The starting design is an antibody Fv modelled against a HicB family antitoxin from a type II toxin-antitoxin system of Bacteroidales. Its heavy chain (HC) lays CDR-H1 and CDR-H2 across the target's strands and an acidic loop, while CDR-H3 reaches a helix and the light chain (LC) mostly meets nearby loops. All structures and binding effects described here are computed, and none has been measured.

Target: MEHLEYKGYKGSIEYSKEDNCFCGKVQGMGNEALILYEGSTINELQKDFKEGIDSYLEGCKKIEPNQSYH

Starting design: VH: QVQLVQSGAEVKKPGASVKVSCKGSGYTFRKYVMHWVRQAPGQRLEWIGEIIVMLREPKYNQKFKGRVTLTVDISASTAYMELSSLRSEDTAVYYCARSMYFEILDIWGQGTLVTVSS VL: DVVMTQSPLSLPVTPGEPASISCRSSQSLVSPLPLTNLNWYLQKPGQSPQLLIYGASNRYSGVPDRFSGSGSGTDFTLKISRVEAEDVGVYYCMQSAHHPYTFGQGTKVEIK

Folding the sequences together gives this model.
């Protein structure tokens, strides 16, 4: 399991022993953007990854203080 | 309510260190980036660095590299900035501010005055 | 470092009049990403900075529509269509396209 893919974006898969969860970031974003995701399972990680990318694409429209992933 | 609450003002002597805390509430702390920015009296804002909270991965303005350390305690929803080898020029208000994906600093802490004098 | 240059540095205005603030970057902020990394902040007297405009032209939540941003590449403008007393303070542009992130000198807006 080397990476996630969604809508042309690729993302890393890491396991955090400190937080006991999977996490990662979307690759190829340079210093201009950062998309992070996490999950207790691979299925939850994949869901959060897709939600993160969708939120990023929508965020080009509007940024709000209480915006969060589910 | 989303907010960032910083530790109180500090008075330090040259050569000492200071550690400022920034506690986040009302949002998922680990999903954001925490930035640190300072403002010396009468001067422009100056970006010190950032830490990707989830990855505990800091990045520094090279001007401060070697003197600044950014850390987080995720269980306490708190970020820390430590600045060492203080000089009088480091007298400033230090702010934390968060971002998510576009490095847009949307919520700022109230600021912490650090005064360095002999 | 990318140098951000604002003009004017001081802007006394009569209430109800428009105001315009220029910000220029020493390097292009154009990127393949959909959002230009140029943001505007207001620091009211005695307060921390607050976000007004992100992505050069997008108003942050709760920001009145009398504020507008425009520009691309290296030249950016913040406009206030009718200045109100609560708008006094120092306005900063910030680029977040290139490390280290940098701010303009600030433009002090005050009522005359």
């Amino acid at each position: 399991m080397e990476h996630l893919e969604y809508k042309g974006y690729k993302g890393s898969i890491e396991y955090s022993k400190e937080d006991n969860c999977f996490c990662g970031k979307v690759q190829g974003m340079g210093n201009e953007a950062l998309i992070l995701y996490e999950g207790s399972t691979i299925n939850e990680l994949q869901k959060d990854f897709k939600e993160g990318i969708d939120s990023y694409l929508e965020g080009c429209k509007k940024i709000e203080p209480n915006q969060s992933y589910h | 309510q989303v907010q960032l609450v910083q530790s109180g003002a500090e008075v330090k002597k040259p050569g000492a260190s200071v550690k400022v805390s920034c506690k986040g509430s009302g949002y998922t702390f680990r999903k954001y980036v925490m930035h640190w920015v300072r403002q010396a009296p009468g001067q422009r804002l100056e970006w010190i660095g950032e830490i990707i909270v989830m990855l505990r991965e800091p990045k520094y303005n090279q001007k401060f590299k070697g003197r600044v350390t950014l850390t987080v305690d995720i269980s306490a929803s708190t970020a820390y900035m430590e600045l060492s080898s203080l000089r009088s020029e480091d007298t400033a208000v230090y702010y934390c501010a968060r971002s998510m994906y576009f490095e847009i600093l949307d919520i700022w802490g109230q600021g912490t005055l650090v005064t360095v004098s002999s | 470092d990318v140098v951000m240059t604002q003009s004017p540095l001081s802007l006394p205005v009569t209430p109800g009049e428009p105001a315009s603030i220029s910000c220029r970057s020493s390097q292009s902020l154009v990127s393949p990403l959909p959002l230009t990394n140029l943001n505007w902040y207001l620091q009211k007297p005695g307060q921390s900075p607050q976000l007004l405009i992100y992505g050069a032209s997008n108003r942050y939540s709760g920001v009145p529509d009398r504020f507008s941003g425009s520009g691309s590449g290296t030249d950016f403008t913040l406009k206030i269509s009718r200045v109100e007393a609560e708008d006094v303070g120092v306005y900063y542009c910030m680029q977040s396209a290139h490390h280290p992130y940098t701010f303009g000198q600030g433009t002090k807006v005050e009522i005359k």

Numbering is sequential along each chain. Each design is made from and compared with the baseline, the best design so far.

The first design combines HC Arg56Thr and HC Asp106Tyr. The arginine forms salt bridges with target Glu18 and Asp19, and the aspartate grazes target Pro65. Predicted binding is reduced. No reliable pose emerges, though losing the salt bridges is a plausible cause.

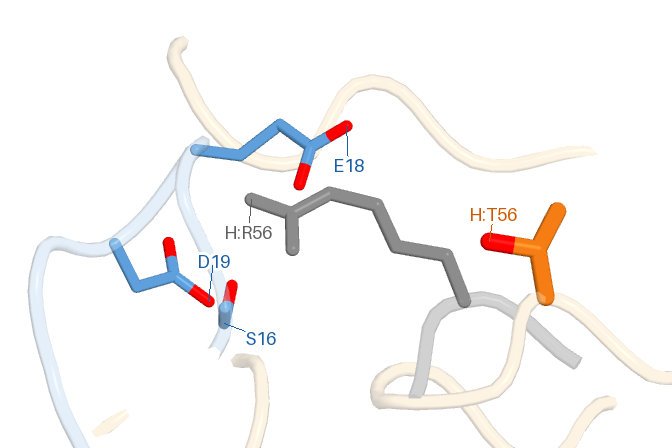
HC Arg56Thr beside target Ser16, Glu18 and Asp19, with the old side chain gray, the new one orange and the target blue. Each close-up shows one of several predicted models, with close polar atoms joined by dashes; the discussion ignores those that don't recur across predictions.

HC Ile52Tyr, HC Ile104Phe and LC Tyr60Arg replace residues that respectively rest on target Leu34 and Leu36, brush target Ile63 and lie against target Pro65. The set is computed to be unfavorable. Its placement is uncertain, so contacts cannot show why.

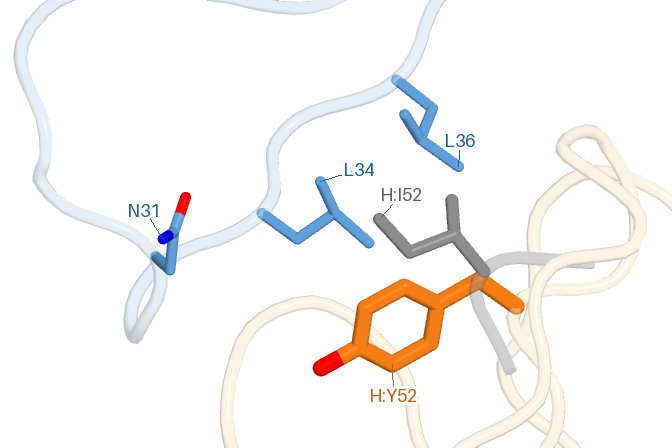
HC Ile52Tyr with target Asn31, Leu34 and Leu36.

HC Lys31Phe removes a lysine paired with target Asp48, HC Arg56Gly removes the arginine at the acidic loop, and LC Leu33Phe alters a contact with target Glu32. Together they are expected to reduce affinity sharply. The pose is unresolved, but the acidic surface probably misses its positive partners.

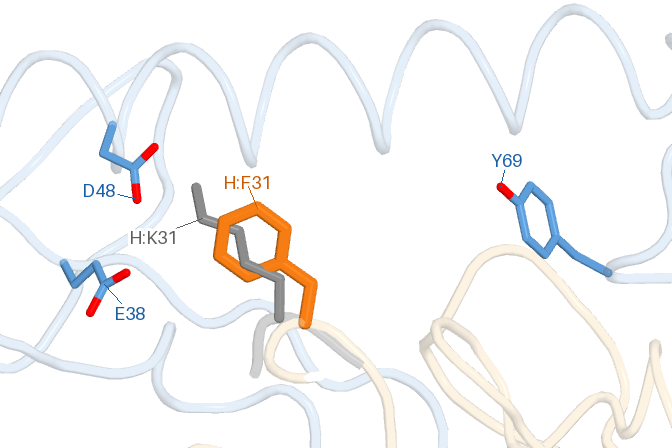
HC Lys31Phe with target Glu38, Asp48 and Tyr69.

HC Leu55Ile reshapes a side chain lying on target Lys25, and LC Tyr101Trp replaces one hydrogen-bonded to the target Asn31 backbone. This is predicted to impair binding. Neither new residue keeps a steady contact, and neighboring LC contacts with target Asn31 and Glu32 disappear, suggesting a looser fit.

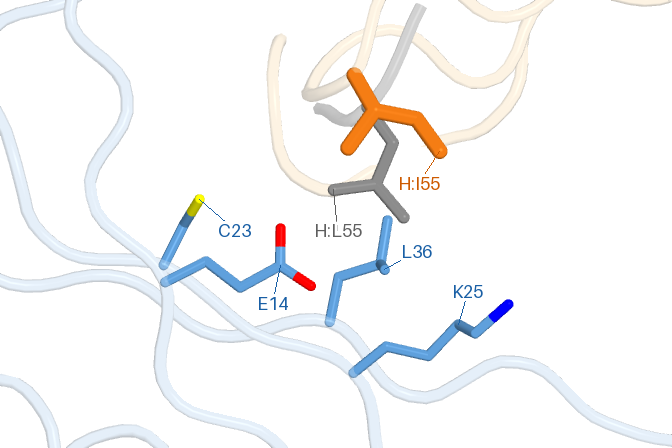
HC Leu55Ile with target Cys23, Lys25 and Leu36.

Next come HC Ile104Trp, LC Asn37Thr and LC Tyr60Asn, where the old residues respectively brush target Ile63, hydrogen-bond to the target Glu32 backbone and contact target Pro65. Predicted binding is essentially unchanged. Tryptophan settles against target Ile63, perhaps offsetting the lost hydrogen bond and proline contact.

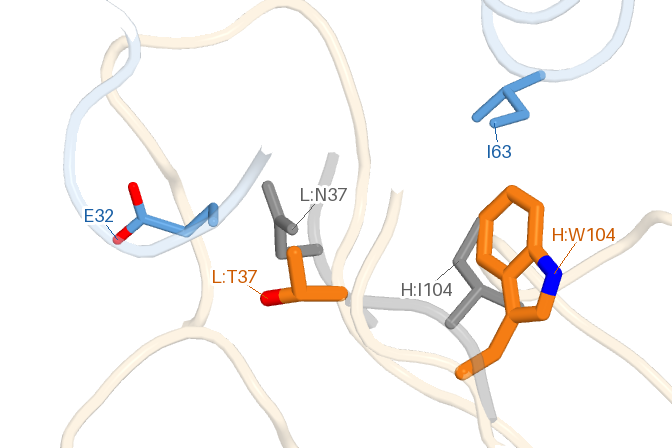
LC Asn37Thr and HC Ile104Trp with target Glu32 and Ile63.

HC Tyr101Glu is paired with LC His99Tyr. The old CDR-H3 tyrosine lies against target Ile35, Ser55 and Tyr56, and the histidine against target Asn31. The pair is expected to enhance affinity and becomes the baseline. Glutamate keeps only a backbone hydrogen bond to target Leu34, while LC Tyr99 stays on target Asn31. The pose shifts, bringing HC Leu55 onto target Leu36 and HC Phe102 onto target Ala33, which may explain the gain.

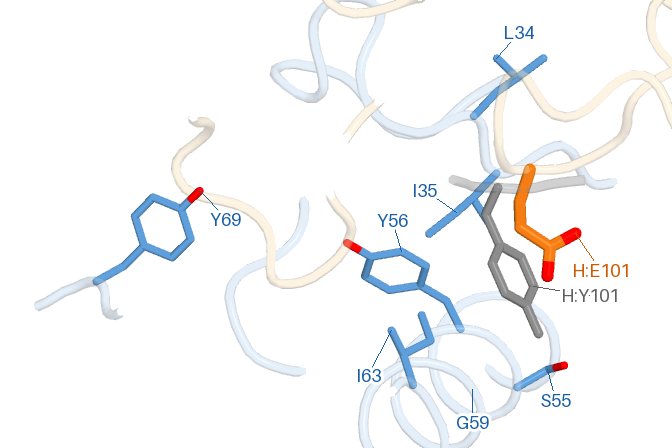
HC Tyr101Glu with target Leu34, Ile35, Ser55 and Tyr56.

HC Met54Phe and HC Phe102Asp alter a methionine spanning target Cys23, Leu36, Tyr37 and Glu38 and a ring touching target Ala33, Tyr56 and Ile63. The result is computed to be strongly unfavorable. No dependable pose forms; a rigid ring may fit the strands poorly, or a charge may be costly among nonpolar neighbors.

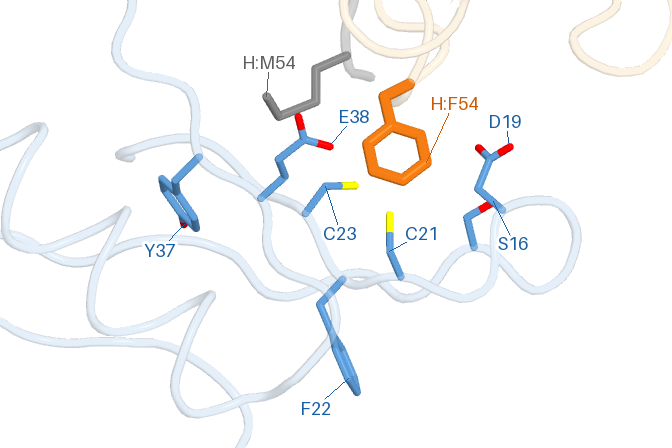
HC Met54Phe with target Cys23, Tyr37 and Glu38.

LC Pro32Lys and LC Tyr101Arg add positive charge where proline skims target Glu32 and Tyr69 and tyrosine now skims target Asn31. The computed effect is neutral. Although the pose moves, both new residues remain peripheral and neither forms a salt bridge.

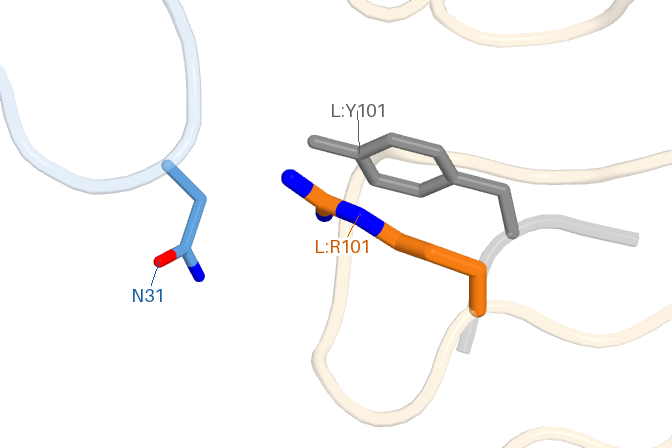
LC Tyr101Arg with target Asn31.

HC Glu101Asp shortens the residue bonded to the target Leu34 backbone, and LC Tyr101Pro removes the ring near target Asn31. Predicted binding stays about level. Proline makes no steady contact, but aspartate keeps the backbone bond, which may limit the effect.

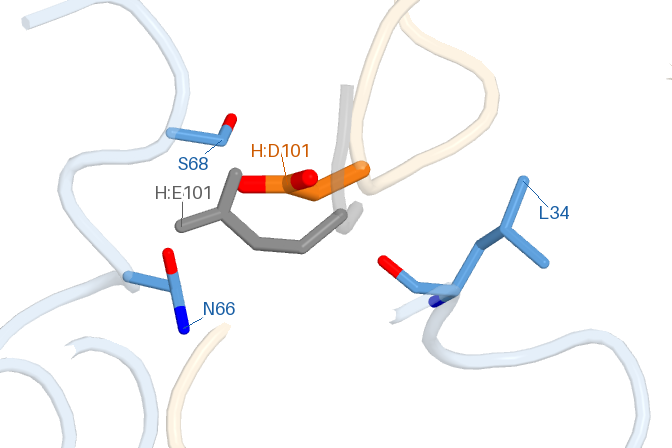
HC Glu101Asp with target Leu34, Asn66 and Ser68.

HC Thr28Asn changes a residue without steady target contact, and HC Glu103Arg reverses a charge just reaching target Asn31. This design is predicted to improve binding, and both edits carry forward. Asparagine stays clear and arginine only brushes target Asn31 and Leu34, so contacts do not explain the gain. Positive charge may simply suit this acidic target.

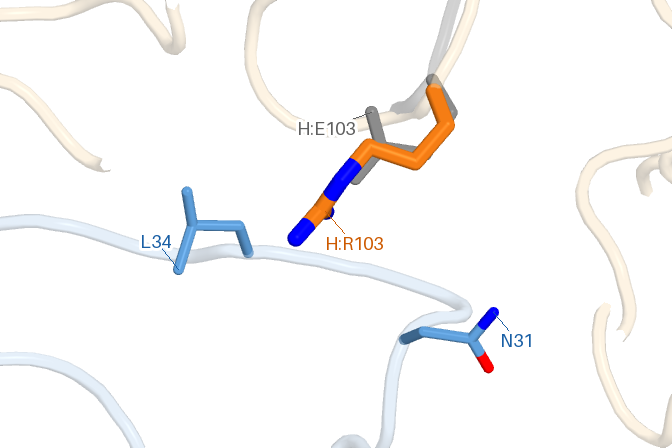
HC Glu103Arg with target Asn31 and Leu34.

HC Arg56His and HC Glu57Asp edit CDR-H2, where arginine pairs with target Glu18 and Asp19 and glutamate with target Lys25. They are expected to reduce affinity. Aspartate keeps its salt bridge, but histidine offers only a hydrogen bond to target Glu18, probably a poor substitute for a full charge. HC Leu55 also loses packing.

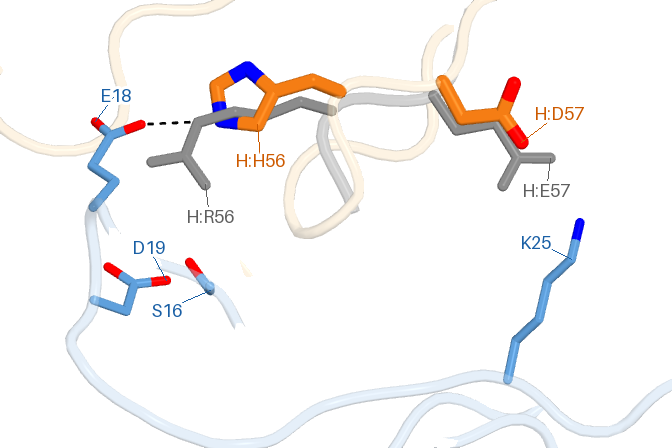
HC Arg56His and HC Glu57Asp with target Glu18, Asp19 and Lys25.

HC Ile52Trp enlarges the residue on target Leu34 and Leu36, while LC His98Leu replaces one grazing target Asn31. Predicted binding is greatly reduced. The new leucine has no steady contact, and tryptophan trades target Leu36 for Lys25, suggesting that it fits this nonpolar patch poorly.

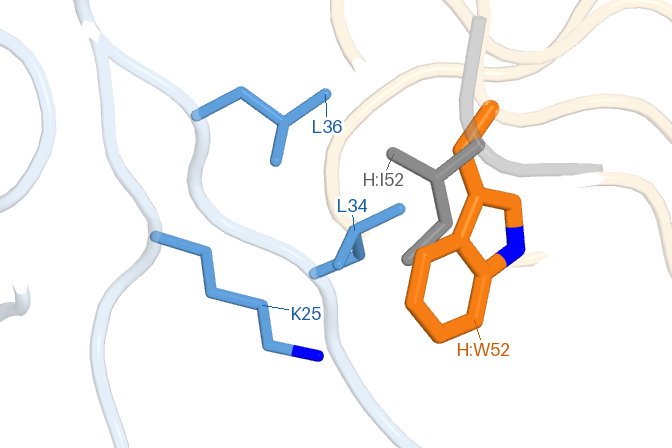
HC Ile52Trp with target Lys25, Leu34 and Leu36.

LC Pro34Gly and LC Ala97Leu replace a proline against target Cys60 and Ile63 and an alanine near target Asn31. Expected affinity hardly moves. Glycine loses those contacts and leucine merely skims target Glu32, but HC Phe102 reaches target Cys60, possibly compensating.

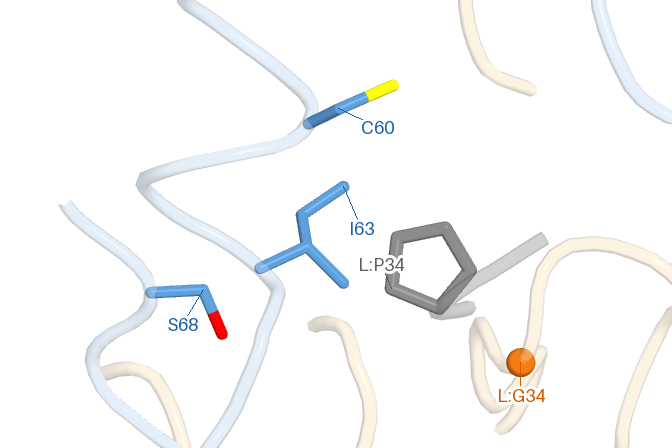
LC Pro34Gly with target Cys60 and Ile63.

HC Arg30Thr removes salt bridges to target Asp19 and Glu38, and LC Tyr101Phe removes a hydroxyl near target Asn31. The combination is computed to be unfavorable. Phenylalanine makes no lasting contact, and threonine's hydrogen bond to target Glu38 likely falls short of the charge pairing.

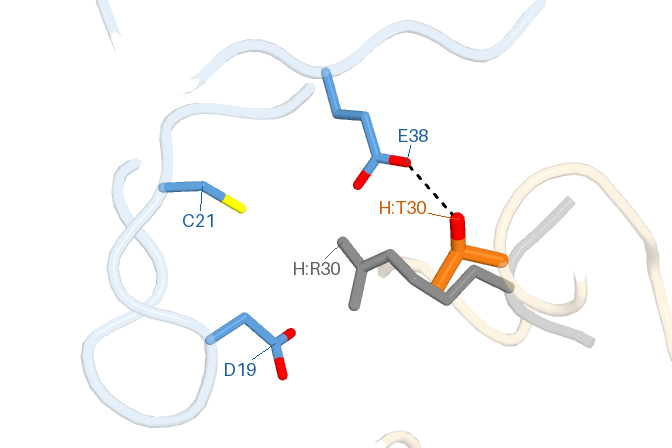
HC Arg30Thr with target Asp19 and Glu38.

HC Glu101Asp and LC Pro34Gly return, joined by LC Ser31Asp. Glutamate holds the target Leu34 backbone, proline meets target Cys60 and Ile63, and serine hydrogen-bonds to target Glu32 and Tyr69. Predicted binding is improved, making this the baseline. The edited residues largely disengage, and in a shifted pose HC Phe102 leaves target Tyr56 for Asn31 and Leu34, while HC Arg103 grips the backbone of target Asn31 and Glu32. This reseating may be the benefit, though no single edit can be credited.

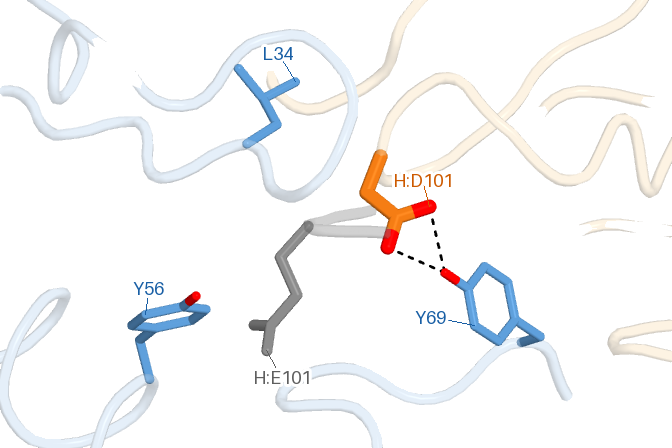
HC Glu101Asp with target Leu34, Tyr56 and Tyr69.

HC Asp101Leu and HC Arg103His replace an aspartate loosely touching target Asn31, Leu34 and Tyr69 and the arginine holding that loop backbone. They are predicted to impair binding severely. The pose shifts, leucine meets target Ile35 and Tyr56, and histidine retains only a bond to target Asn31. A weaker hold on the loop and lost HC Leu55 packing probably outweigh the new contacts.

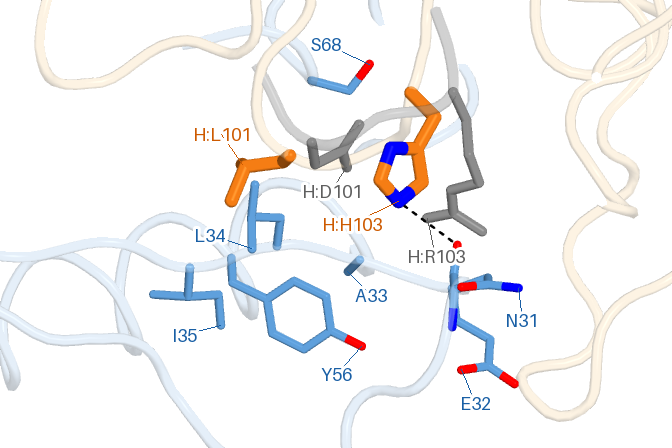
HC Asp101Leu and HC Arg103His with target Asn31, Glu32, Ile35 and Tyr56, the old binder overlaid on the new pose.

HC Val33Thr adds polarity at a faint contact with target Leu34, and LC Ser61Thr changes a residue with no steady partner. Predicted binding is reduced. The contacts look the same and leave this unexplained.

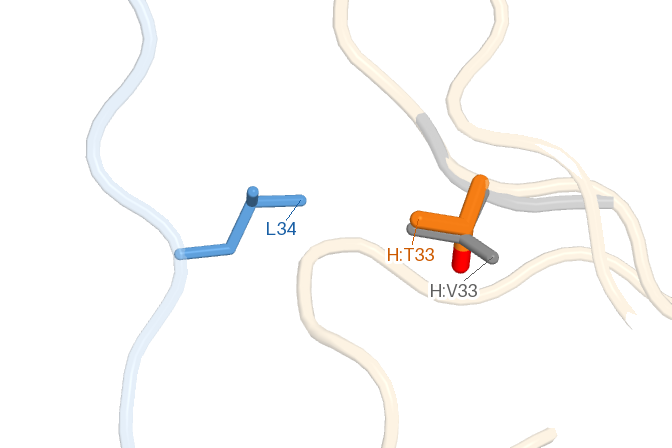
HC Val33Thr with target Leu34.

HC Ile52Leu alters the contact with target Leu36, and HC Asp101Lys reverses the charge near target Leu34. A large loss of affinity is expected. Leucine moves to target Leu34, lysine stretches along target Gly52, Ser55 and Tyr56, and HC Phe102 returns to the helix. The shifted pose seems to sacrifice more useful loop contacts.

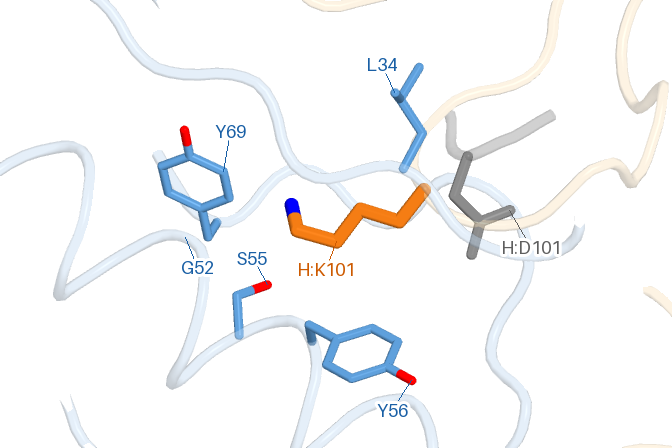
HC Asp101Lys with target Leu34, Gly52, Ser55 and Tyr56, the old binder overlaid on the new pose.

The best design overall carries HC Thr28Asn, Tyr101Asp and Glu103Arg with LC Ser31Asp, Pro34Gly and His99Tyr. Its interface is confidently modelled, and its predicted binding is far better than the starting design's.

Best design: VH: QVQLVQSGAEVKKPGASVKVSCKGSGYNFRKYVMHWVRQAPGQRLEWIGEIIVMLREPKYNQKFKGRVTLTVDISASTAYMELSSLRSEDTAVYYCARSMDFRILDIWGQGTLVTVSS VL: DVVMTQSPLSLPVTPGEPASISCRSSQSLVDPLGLTNLNWYLQKPGQSPQLLIYGASNRYSGVPDRFSGSGSGTDFTLKISRVEAEDVGVYYCMQSAHYPYTFGQGTKVEIK

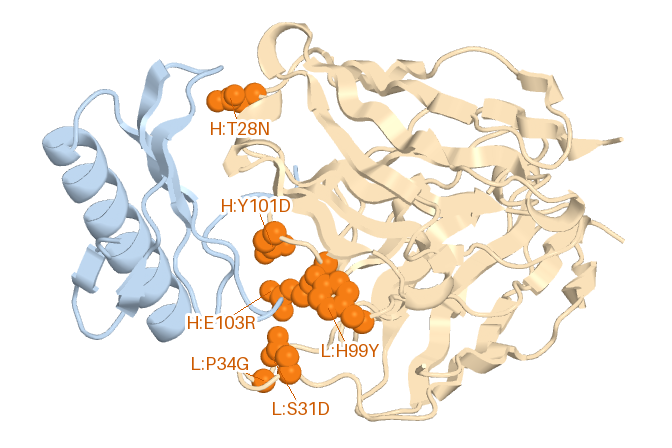
The whole complex, with the target pale blue, the binder pale orange and side chains differing from the start as orange spheres.

The predictions favor positive side chains facing target Glu18, Asp19 and Glu38, supplied by HC Arg30, Lys31 and Arg56, and an acid at HC 57 opposite target Lys25. Over target Cys23 and Leu36 they favor the nonaromatic, hydrophobic HC Ile52, Met54 and Leu55, where even designs with isomer swaps fare worse. The target loop from Asn31 to Leu34 is best served by a ring at HC 102 and arginine at HC 103, supported by LC Tyr99 and Tyr101, with a short acidic residue at HC 101.

They disfavor removing those positive charges, placing aromatics at HC 52 or 54, and reaching for the helix from HC 101 at the loop's expense. Because every design combines edits, these preferences for individual positions remain inferences.